# Nanobody variants against acylphosphatase

Target, acylphosphatase: MTRRVRALVSGDVQGVGYRWFVRGRAQERGLGGSATNLADGRVEVVLEGPDDDVLAVLRGLTGPDAAGRPTGADVVDEDPQSESGFRTG

Starting nanobody, numbered sequentially along the chain: QVQLQESGGGLVQAGGSLKLSCTASGLSIRYHTMGWFRQIARKKREFVASIDSDDGSTNYLDSVKGRFIISRDDAKNTLYLQMNSLKPEDTAVYYCAAVFNVGPPRDPREYTYWGQGTQVTVSS

Predicted structure:
């Protein structure tokens, strides 16, 4: 079953390789989506794909292997958009 | 903007029941550990109950175990607290709280978002 989530990740997450970290984890599981630096210092992460793969990457966004120092996330469901590939911005 | 909004508080006789609700916006509660806390004026917020985002496991303060039931409806994005067999010592302001990706903590300092609170008053 396909799921799409948007997570606004807080902490020391810009300029520290965090978007590259997220892209790597998403690519390992073939997920679509994006990781984008926001003006307020957070990173917006979008993940789309099979439920289990999306949840696995989502749980890792603030985990010990994450680049930088993520401290939390605000997560919402979104309707799937049939997005393929993973972009950084 | 993340907002948590409690409702369902009020005045009830000892032995009665109330059901509290907490509706979330700006986050989907299925991805967050959700908790209920309560506070008497000038005291620390006391843990009441929590429900884990991962496996839905629940935890309760010992004095409410068997009387209070935490639950959630992910489709309505709403957390509930069914409070039965209420006692005067249950009188407090009740708060809904949320945190991402942390096991169900009992320490209020671990929670990121809080509602405004709803008053529950249990009379003799």
């Amino acid at each position: 079953m396909t799921r799409r989530v948007r997570a606004l990740v807080s902490g020391d997450v810009q300029g520290v390789g965090y978007r590259w970290f997220v892209r790597g984890r998403a690519q390992e599981r073939g997920l679509g989506g994006s990781a984008t630096n926001l003006a307020d210092g957070r990173v917006e992460v979008v993940l789309e794909g099979p439920d289990d793969d999306v949840l696995a990457v989502l749980r890792g966004l603030t985990g010990p292997d994450a680049a930088g120092r993520p401290t939390g996330a605000d997560v919402v469901d979104e309707d799937p958009q049939s997005e393929s590939g993973f972009r950084t911005g | 903007q993340v907002q948590l909004q409690e409702s369902g508080g009020g005045l009830v006789q000892a032995g009665g029941s109330l059901k509290l609700s907490c509706t979330a916006s700006g986050l989907s509660i299925r991805y967050h550990t959700m908790g209920w806390f309560r506070q008497i004026a000038r005291k620390k917020r006391e843990f009441v109950a929590s429900i884990d985002s991962d496996d839905g496991s629940t935890n309760y303060l010992d004095s409410v175990k068997g009387r209070f039931i935490i639950s959630r409806d992910d489709a309505k994005n709403t957390l509930y607290l069914q409070m039965n067999s209420l006692k005067p010592e249950d009188t407090a302001v009740y708060y809904c709280a949320a945190v991402f990706n942390v096991g169900p903590p009992r320490d209020p300092r671990e929670y990121t978002y809080w509602g405004q609170g709803t008053q529950v008053t249990v009379s003799s």

All structures here are computed, and the effect of each substitution is inferred from a model's assessment of the interface rather than measured.

## 1. D54L/F100Y

D54L/F100Y is predicted to bind about as well as the reference, the best design so far, which here is the starting nanobody. In CDR2, D54 forms a salt bridge with target R59, which leucine only grazes. In CDR3, F100 rests against target L58, T62, A73 and V75; tyrosine exchanges the L58 packing for a hydrogen bond to its backbone and keeps the rest. Binder V2 loses contact with target D74. The changes may be harmless or may cancel, and neither is kept.

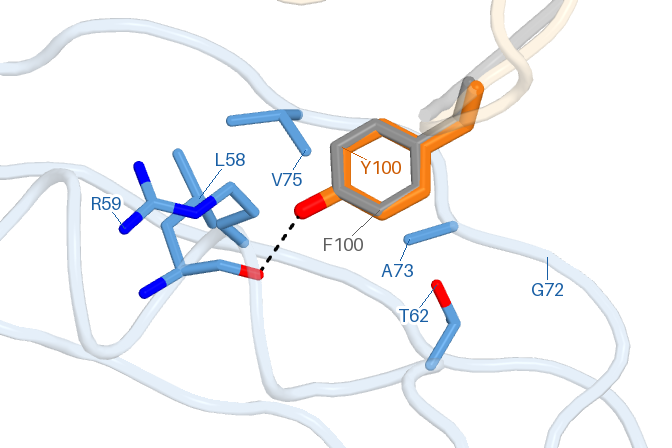
F100Y beside target L58, T62, A73 and V75, with the old side chain gray, the new one orange and the target's residues blue. Dashes in these pictures mark polar contacts in a single prediction; some don't hold up in repeat predictions, and the text doesn't count them.

## 2. Y31W/F100G

The predicted effect of Y31W/F100G is strongly negative, and the model cannot place the binder reliably. In the reference, Y31 of CDR1 lies against target V5, L55, L58, V75 and D77 and hydrogen-bonds to R3 and D77. Tryptophan is bulkier and lacks the hydroxyl, while glycine at 100 removes a whole ring from the interface. Either could undermine the hydrophobic contact.

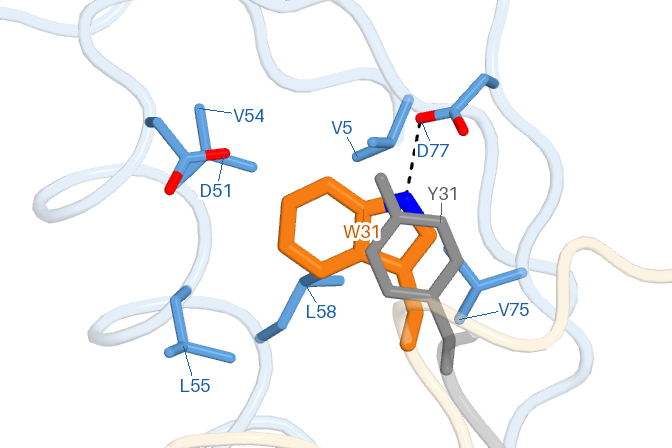
Y31W among target V5, L55, L58, V75 and D77.

## 3. S28F/D54L

S28F/D54L is predicted to bind far worse, with no dependable model of the complex. S28 in CDR1 pairs backbone to backbone with target V75 and hydrogen-bonds to the backbone of D77. Such a close approach to a target strand probably leaves little room for a phenyl ring. Since D54L also appears in the neutral variant 1, suspicion falls mainly on S28F.

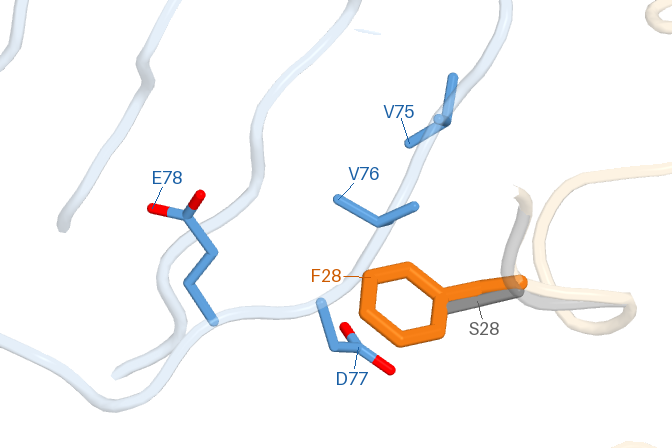
S28F laid onto the reference pose, beside target V75, V76 and D77.

## 4. H32Y/G103R

H32Y/G103R leaves predicted binding essentially unchanged. H32 in CDR1 hydrogen-bonds to the backbone of target A73 and leans on V75. Tyrosine keeps the first bond and replaces the packing with a bond to the V75 backbone, plausibly an even trade. Position 103 in CDR3 makes no lasting target contact as either residue. The reference stays.

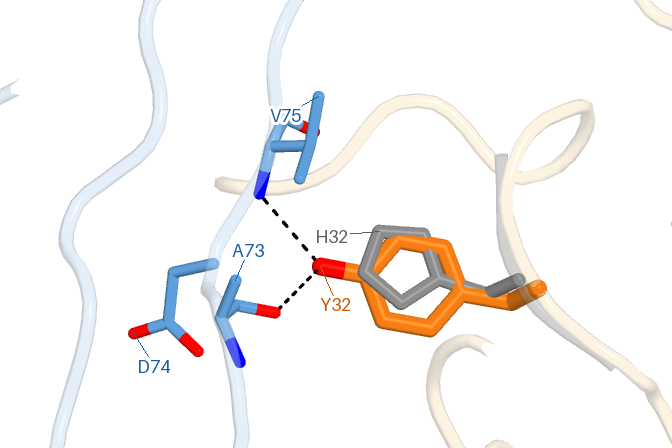
H32Y next to target A73, D74 and V75.

## 5. S53G/Y113N

S53G/Y113N is predicted to improve binding. Y113 in CDR3 both hydrogen-bonds to target D74 and lies against it; asparagine keeps just the bond, so a small polar group seems sufficient beside this carboxylate. Position 53 in CDR2 has no consistent contact before or after, though glycine may let the loop adjust. Binder H32 shifts its hydrogen bond from the backbone of target A73 to that of V75. The credit cannot be divided, and both substitutions enter the reference.

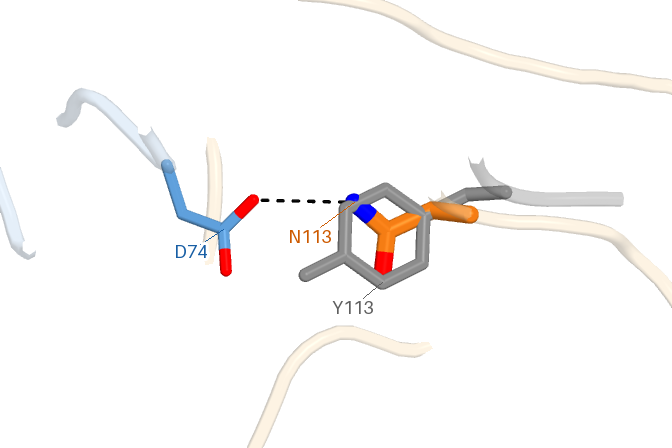
Y113N beside target D74.

## 6. V102P/R106E

With V102P/R106E, both in CDR3, the predicted effect is positive. V102 only brushes target T62, and neither P102 nor either residue at 106 engages the target consistently, so contacts do not explain the gain. Proline may stiffen the loop, and glutamate changes its charge. Both are carried forward.

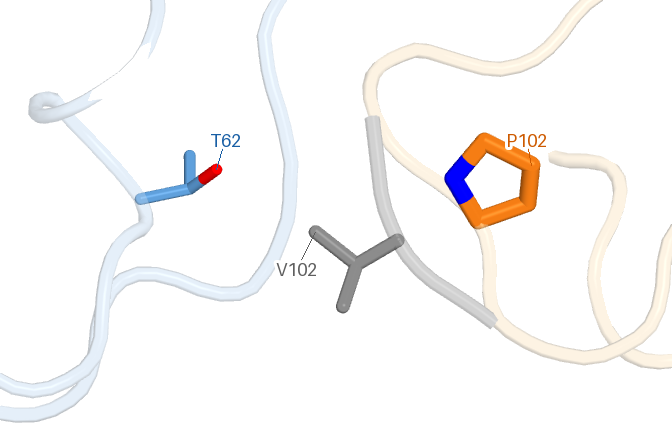
V102P near target T62.

## 7. R30Q/Y31V

R30Q/Y31V is predicted to impair binding severely, and the binder's position becomes uncertain. R30 in CDR1 forms a salt bridge with target D77 while sitting near the like-charged target R3. Glutamine would remove both the attraction and the repulsion. Valine at 31 has neither the reach nor the hydroxyl of tyrosine, so the pair likely weakens hydrophobic and polar contacts together.

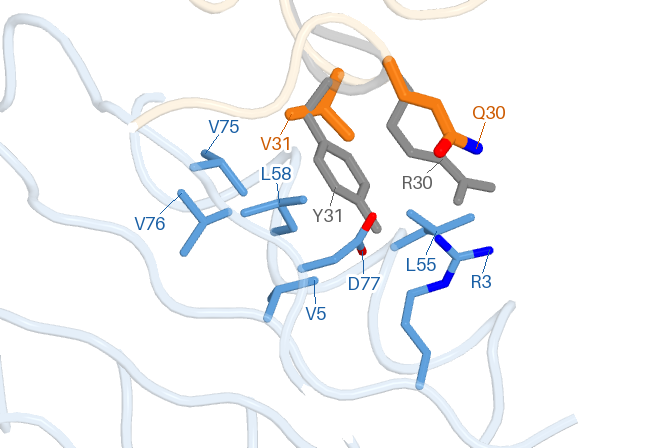
R30Q/Y31V laid onto the reference pose, with target R3, V5, L55, L58, V75 and D77.

## 8. Y31F/D54P

Y31F/D54P is predicted to bind worse. F31 keeps tyrosine's packing against target V5, L55, L58, V75 and D77, but without a hydroxyl it loses the hydrogen bonds to R3 and D77. P54 gives up the salt bridge with target R59. The ring appears able to hold its place, with the lost polar contacts a likely cost.

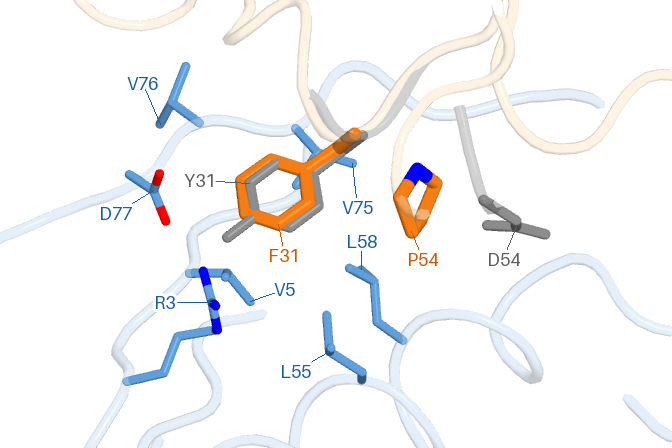
Y31F/D54P, with target R3, V5, L55, L58, V75 and D77.

## 9. H32R/D54S

For H32R/D54S, the predicted effect is large and negative, and no trustworthy binding arrangement emerges. H32 sits against target V75 and bonds to its backbone, a spot that a long, charged arginine may fit poorly. Serine cannot replace the salt bridge from D54 to target R59. That bridge is also lost in the neutral variant 1, which points tentatively to H32R.

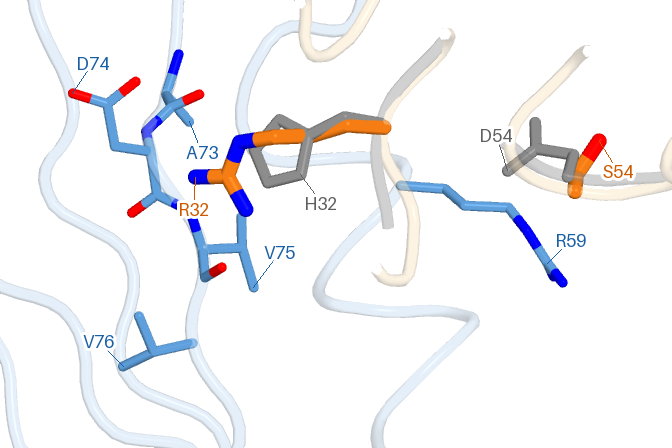
H32R/D54S laid onto the reference pose, with target R59, A73, D74 and V75.

## 10. H32Y/N113Y

H32Y/N113Y is predicted to impair binding. Y32 bonds to the backbones of target A73 and V75 but loses histidine's packing against V75, while Y113 bonds to target D74 as asparagine does. Binder Y31, G53 and D54 all gain contacts with target R59, yet these bring no net benefit. Because H32Y belongs to the neutral variant 4, the result hints that asparagine is preferable at 113.

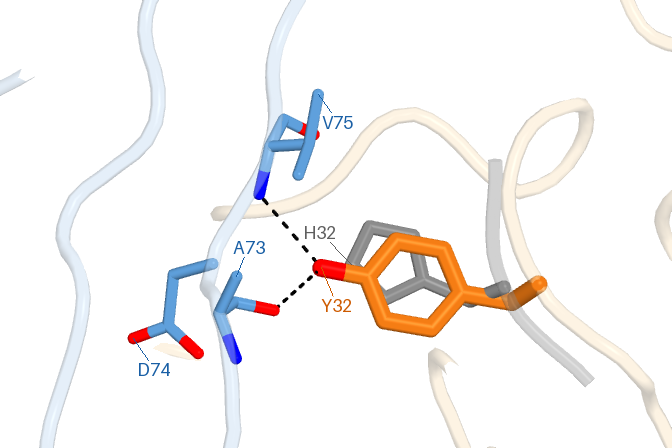
H32Y beside target A73, D74 and V75.

## 11. L27M/F100L

L27M/F100L is predicted to bind much worse. Position 27 in CDR1 only skims the target strand around V75 and V76 with either side chain. Leucine at 100 retains target V75 but loses L58, T62 and A73, suggesting that hydrophobicity without the ring's breadth is insufficient. Binder H32 also loses its bond to the target V75 backbone. New contacts from binder Y31 to target R3 and R59, and from G53 to R59, do not compensate.

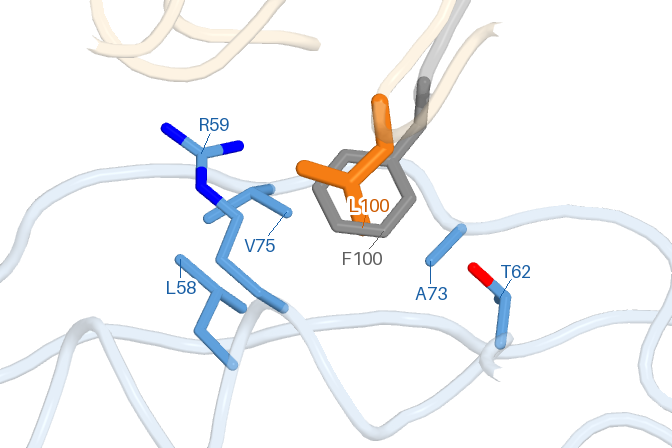
F100L among target L58, T62, A73 and V75.

## 12. Y31F/D54Y

The predicted effect of Y31F/D54Y is negative. F31 again preserves the packing and loses the hydrogen bonds to target R3 and D77. Y54 lies against target R59 in place of the salt bridge. The shared outcome with variant 8 suggests that the Y31 hydroxyl matters, although both variants also remove D54.

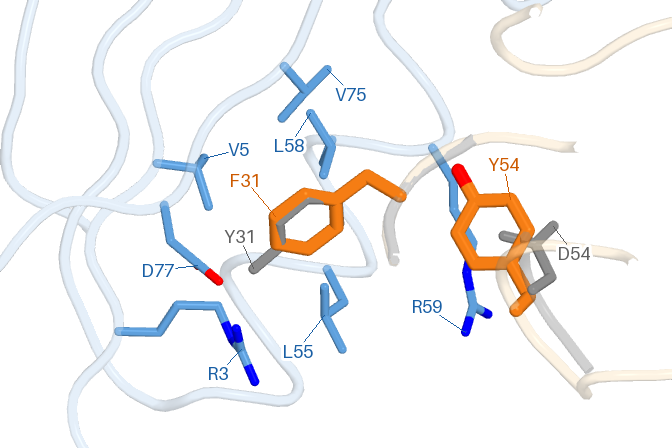
Y31F/D54Y, with target R3, L55, L58, R59, V75 and D77.

## 13. L27Y/R30K

L27Y/R30K is predicted to bind far worse. K30 keeps the salt bridge with target D77 and remains near target R3, while Y27 only grazes target V75 and V76. Elsewhere, binder S28 loses its packing against target V76, H32 moves its bond from the target V75 backbone to A73, and Y31 and F100 gain contacts with target R59. CDR1 may be sitting differently, but these shifts do not clearly explain so large a loss.

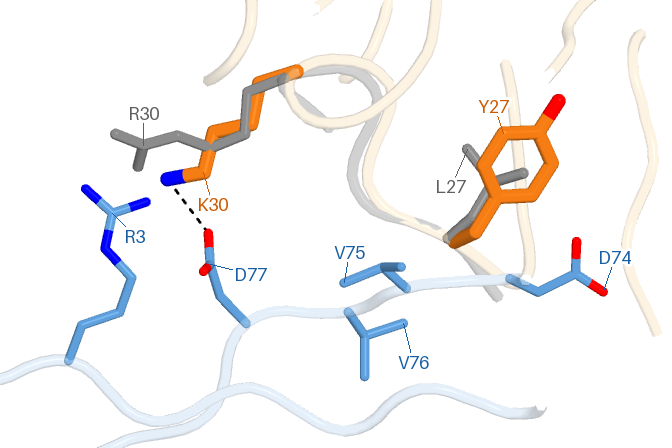
L27Y/R30K, with target R3, V75, V76 and D77.

## 14. G103R/P104D

G103R/P104D is predicted to bind better. Neither CDR3 position makes a persistent target contact before or after, so the cause is unclear; replacing glycine and proline could alter the loop's preferred shape. G103R also appears in the neutral variant 4, but its partner and background differ, so P104D cannot take sole credit. Both join the reference.

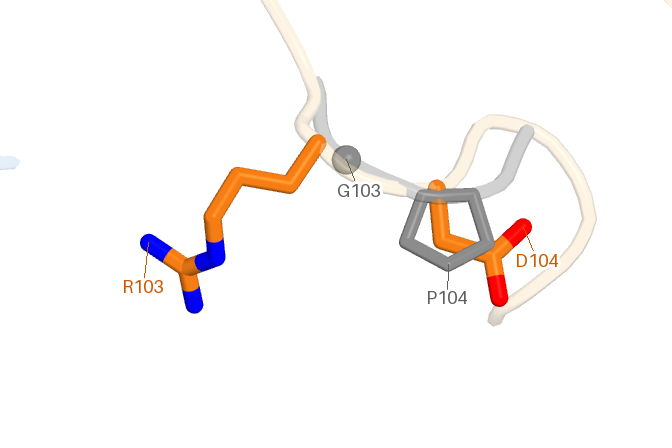
G103R/P104D, with no target residue close enough to be drawn.

## 15. S28G/F100A

S28G/F100A is predicted to impair binding greatly. G28 keeps the backbone pairing with target V75 but loses serine's contact with V76 and its bond to the D77 backbone. A100 only brushes target T62 and A73 and no longer reaches L58 or V75. A methyl group probably leaves much of the ring's hydrophobic seat uncovered.

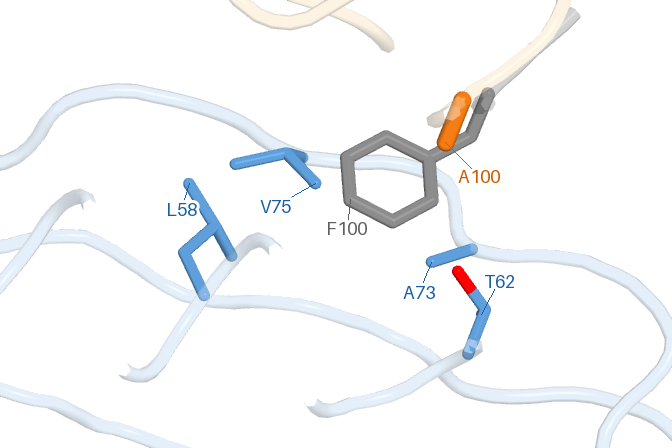
F100A with target L58, T62, A73 and V75.

## 16. G26V/F100L

With G26V/F100L, the predicted effect is strongly negative. Position 26 in CDR1 makes only glancing contact with target V76 as either residue. L100 once more retains only target V75, while binder N101 loses its hydrogen bond to target T62 and binder V2 loses contact with target D74. The resemblance to variant 11 implicates F100L, although it is never tested alone.

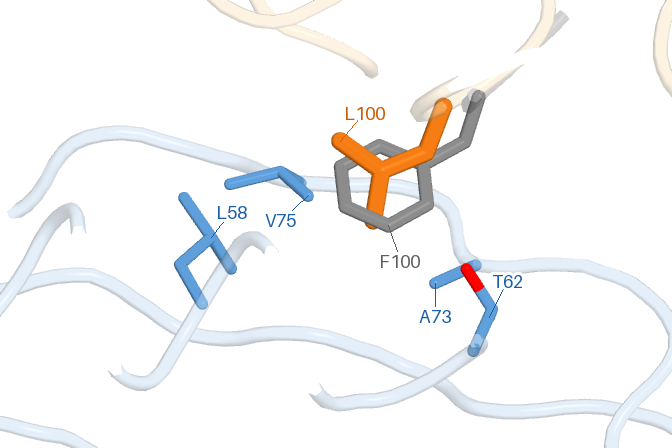
F100L beside target L58, T62, A73 and V75.

## 17. S28G/T112N

S28G/T112N is predicted to bind worse. G28 again keeps the backbone pairing with target V75 and loses the contacts with V76 and D77. In CDR3, N112 gains a hydrogen bond to target D74, which threonine only grazes, but the pair still falls short. The loss is milder than in variant 15, consistent with F100A adding damage there.

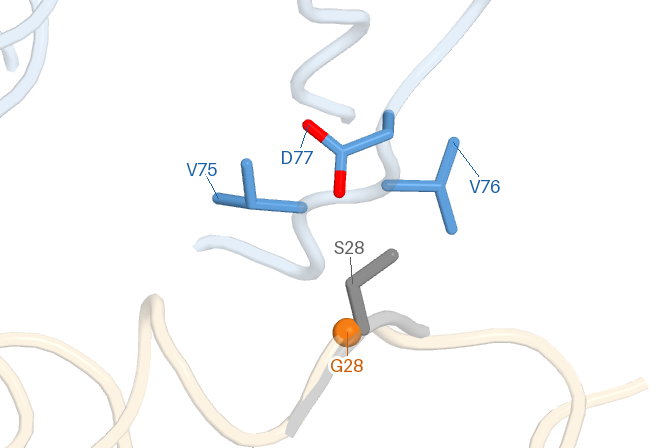
S28G beside target V75, V76 and D77.

## What the predictions favor

The best design is variant 14, which carries S53G/V102P/G103R/P104D/R106E/Y113N. It is predicted to bind far better than the starting nanobody, and its interface is modelled with confidence.

Its sequence: QVQLQESGGGLVQAGGSLKLSCTASGLSIRYHTMGWFRQIARKKREFVASIDGDDGSTNYLDSVKGRFIISRDDAKNTLYLQMNSLKPEDTAVYYCAAVFNPRDPEDPREYTNWGQGTQVTVSS

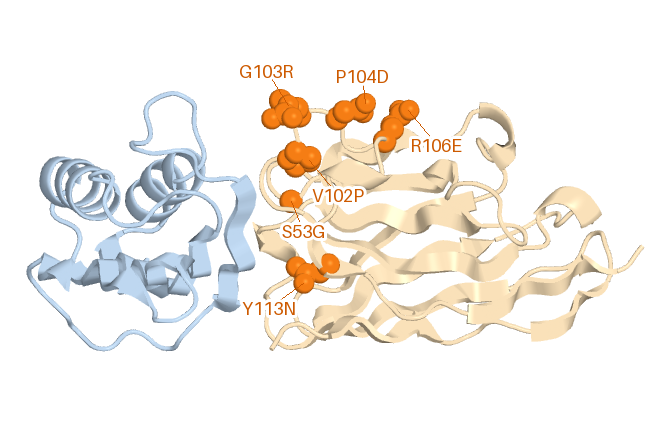
The whole final complex, with the target pale blue, the binder pale orange and the side chains that differ from the start as orange spheres.

Every variant changes a pair of residues, so preferences at single positions are inferences. The predictions favor aromatic rings at binder positions 31 and 100, covering the target's hydrophobic surface around L58 and V75. Tyrosine suits 31, where it also bonds to target R3 and D77. Phenylalanine suits 100, where tyrosine appears tolerated.

Along the target strand from A73 to D77, they favor a small polar serine at binder 28, histidine or possibly tyrosine at 32, arginine at 30 opposite target D77, and asparagine at 113 opposite target D74. Binder N101 bonds to target T62 and the R59 backbone but is never varied. The salt bridge from binder D54 to target R59 persists, though it may be dispensable.

The predictions argue against small or aliphatic residues at 100, replacing Y31, glycine or a bulky ring at 28, and arginine at 32; variants altering 26 or 27 also fare badly. Apart from N113, the retained substitutions make no lasting target contact. The favored approach is to preserve the aromatic core and strand contacts while varying the nearby loop positions, especially in CDR3.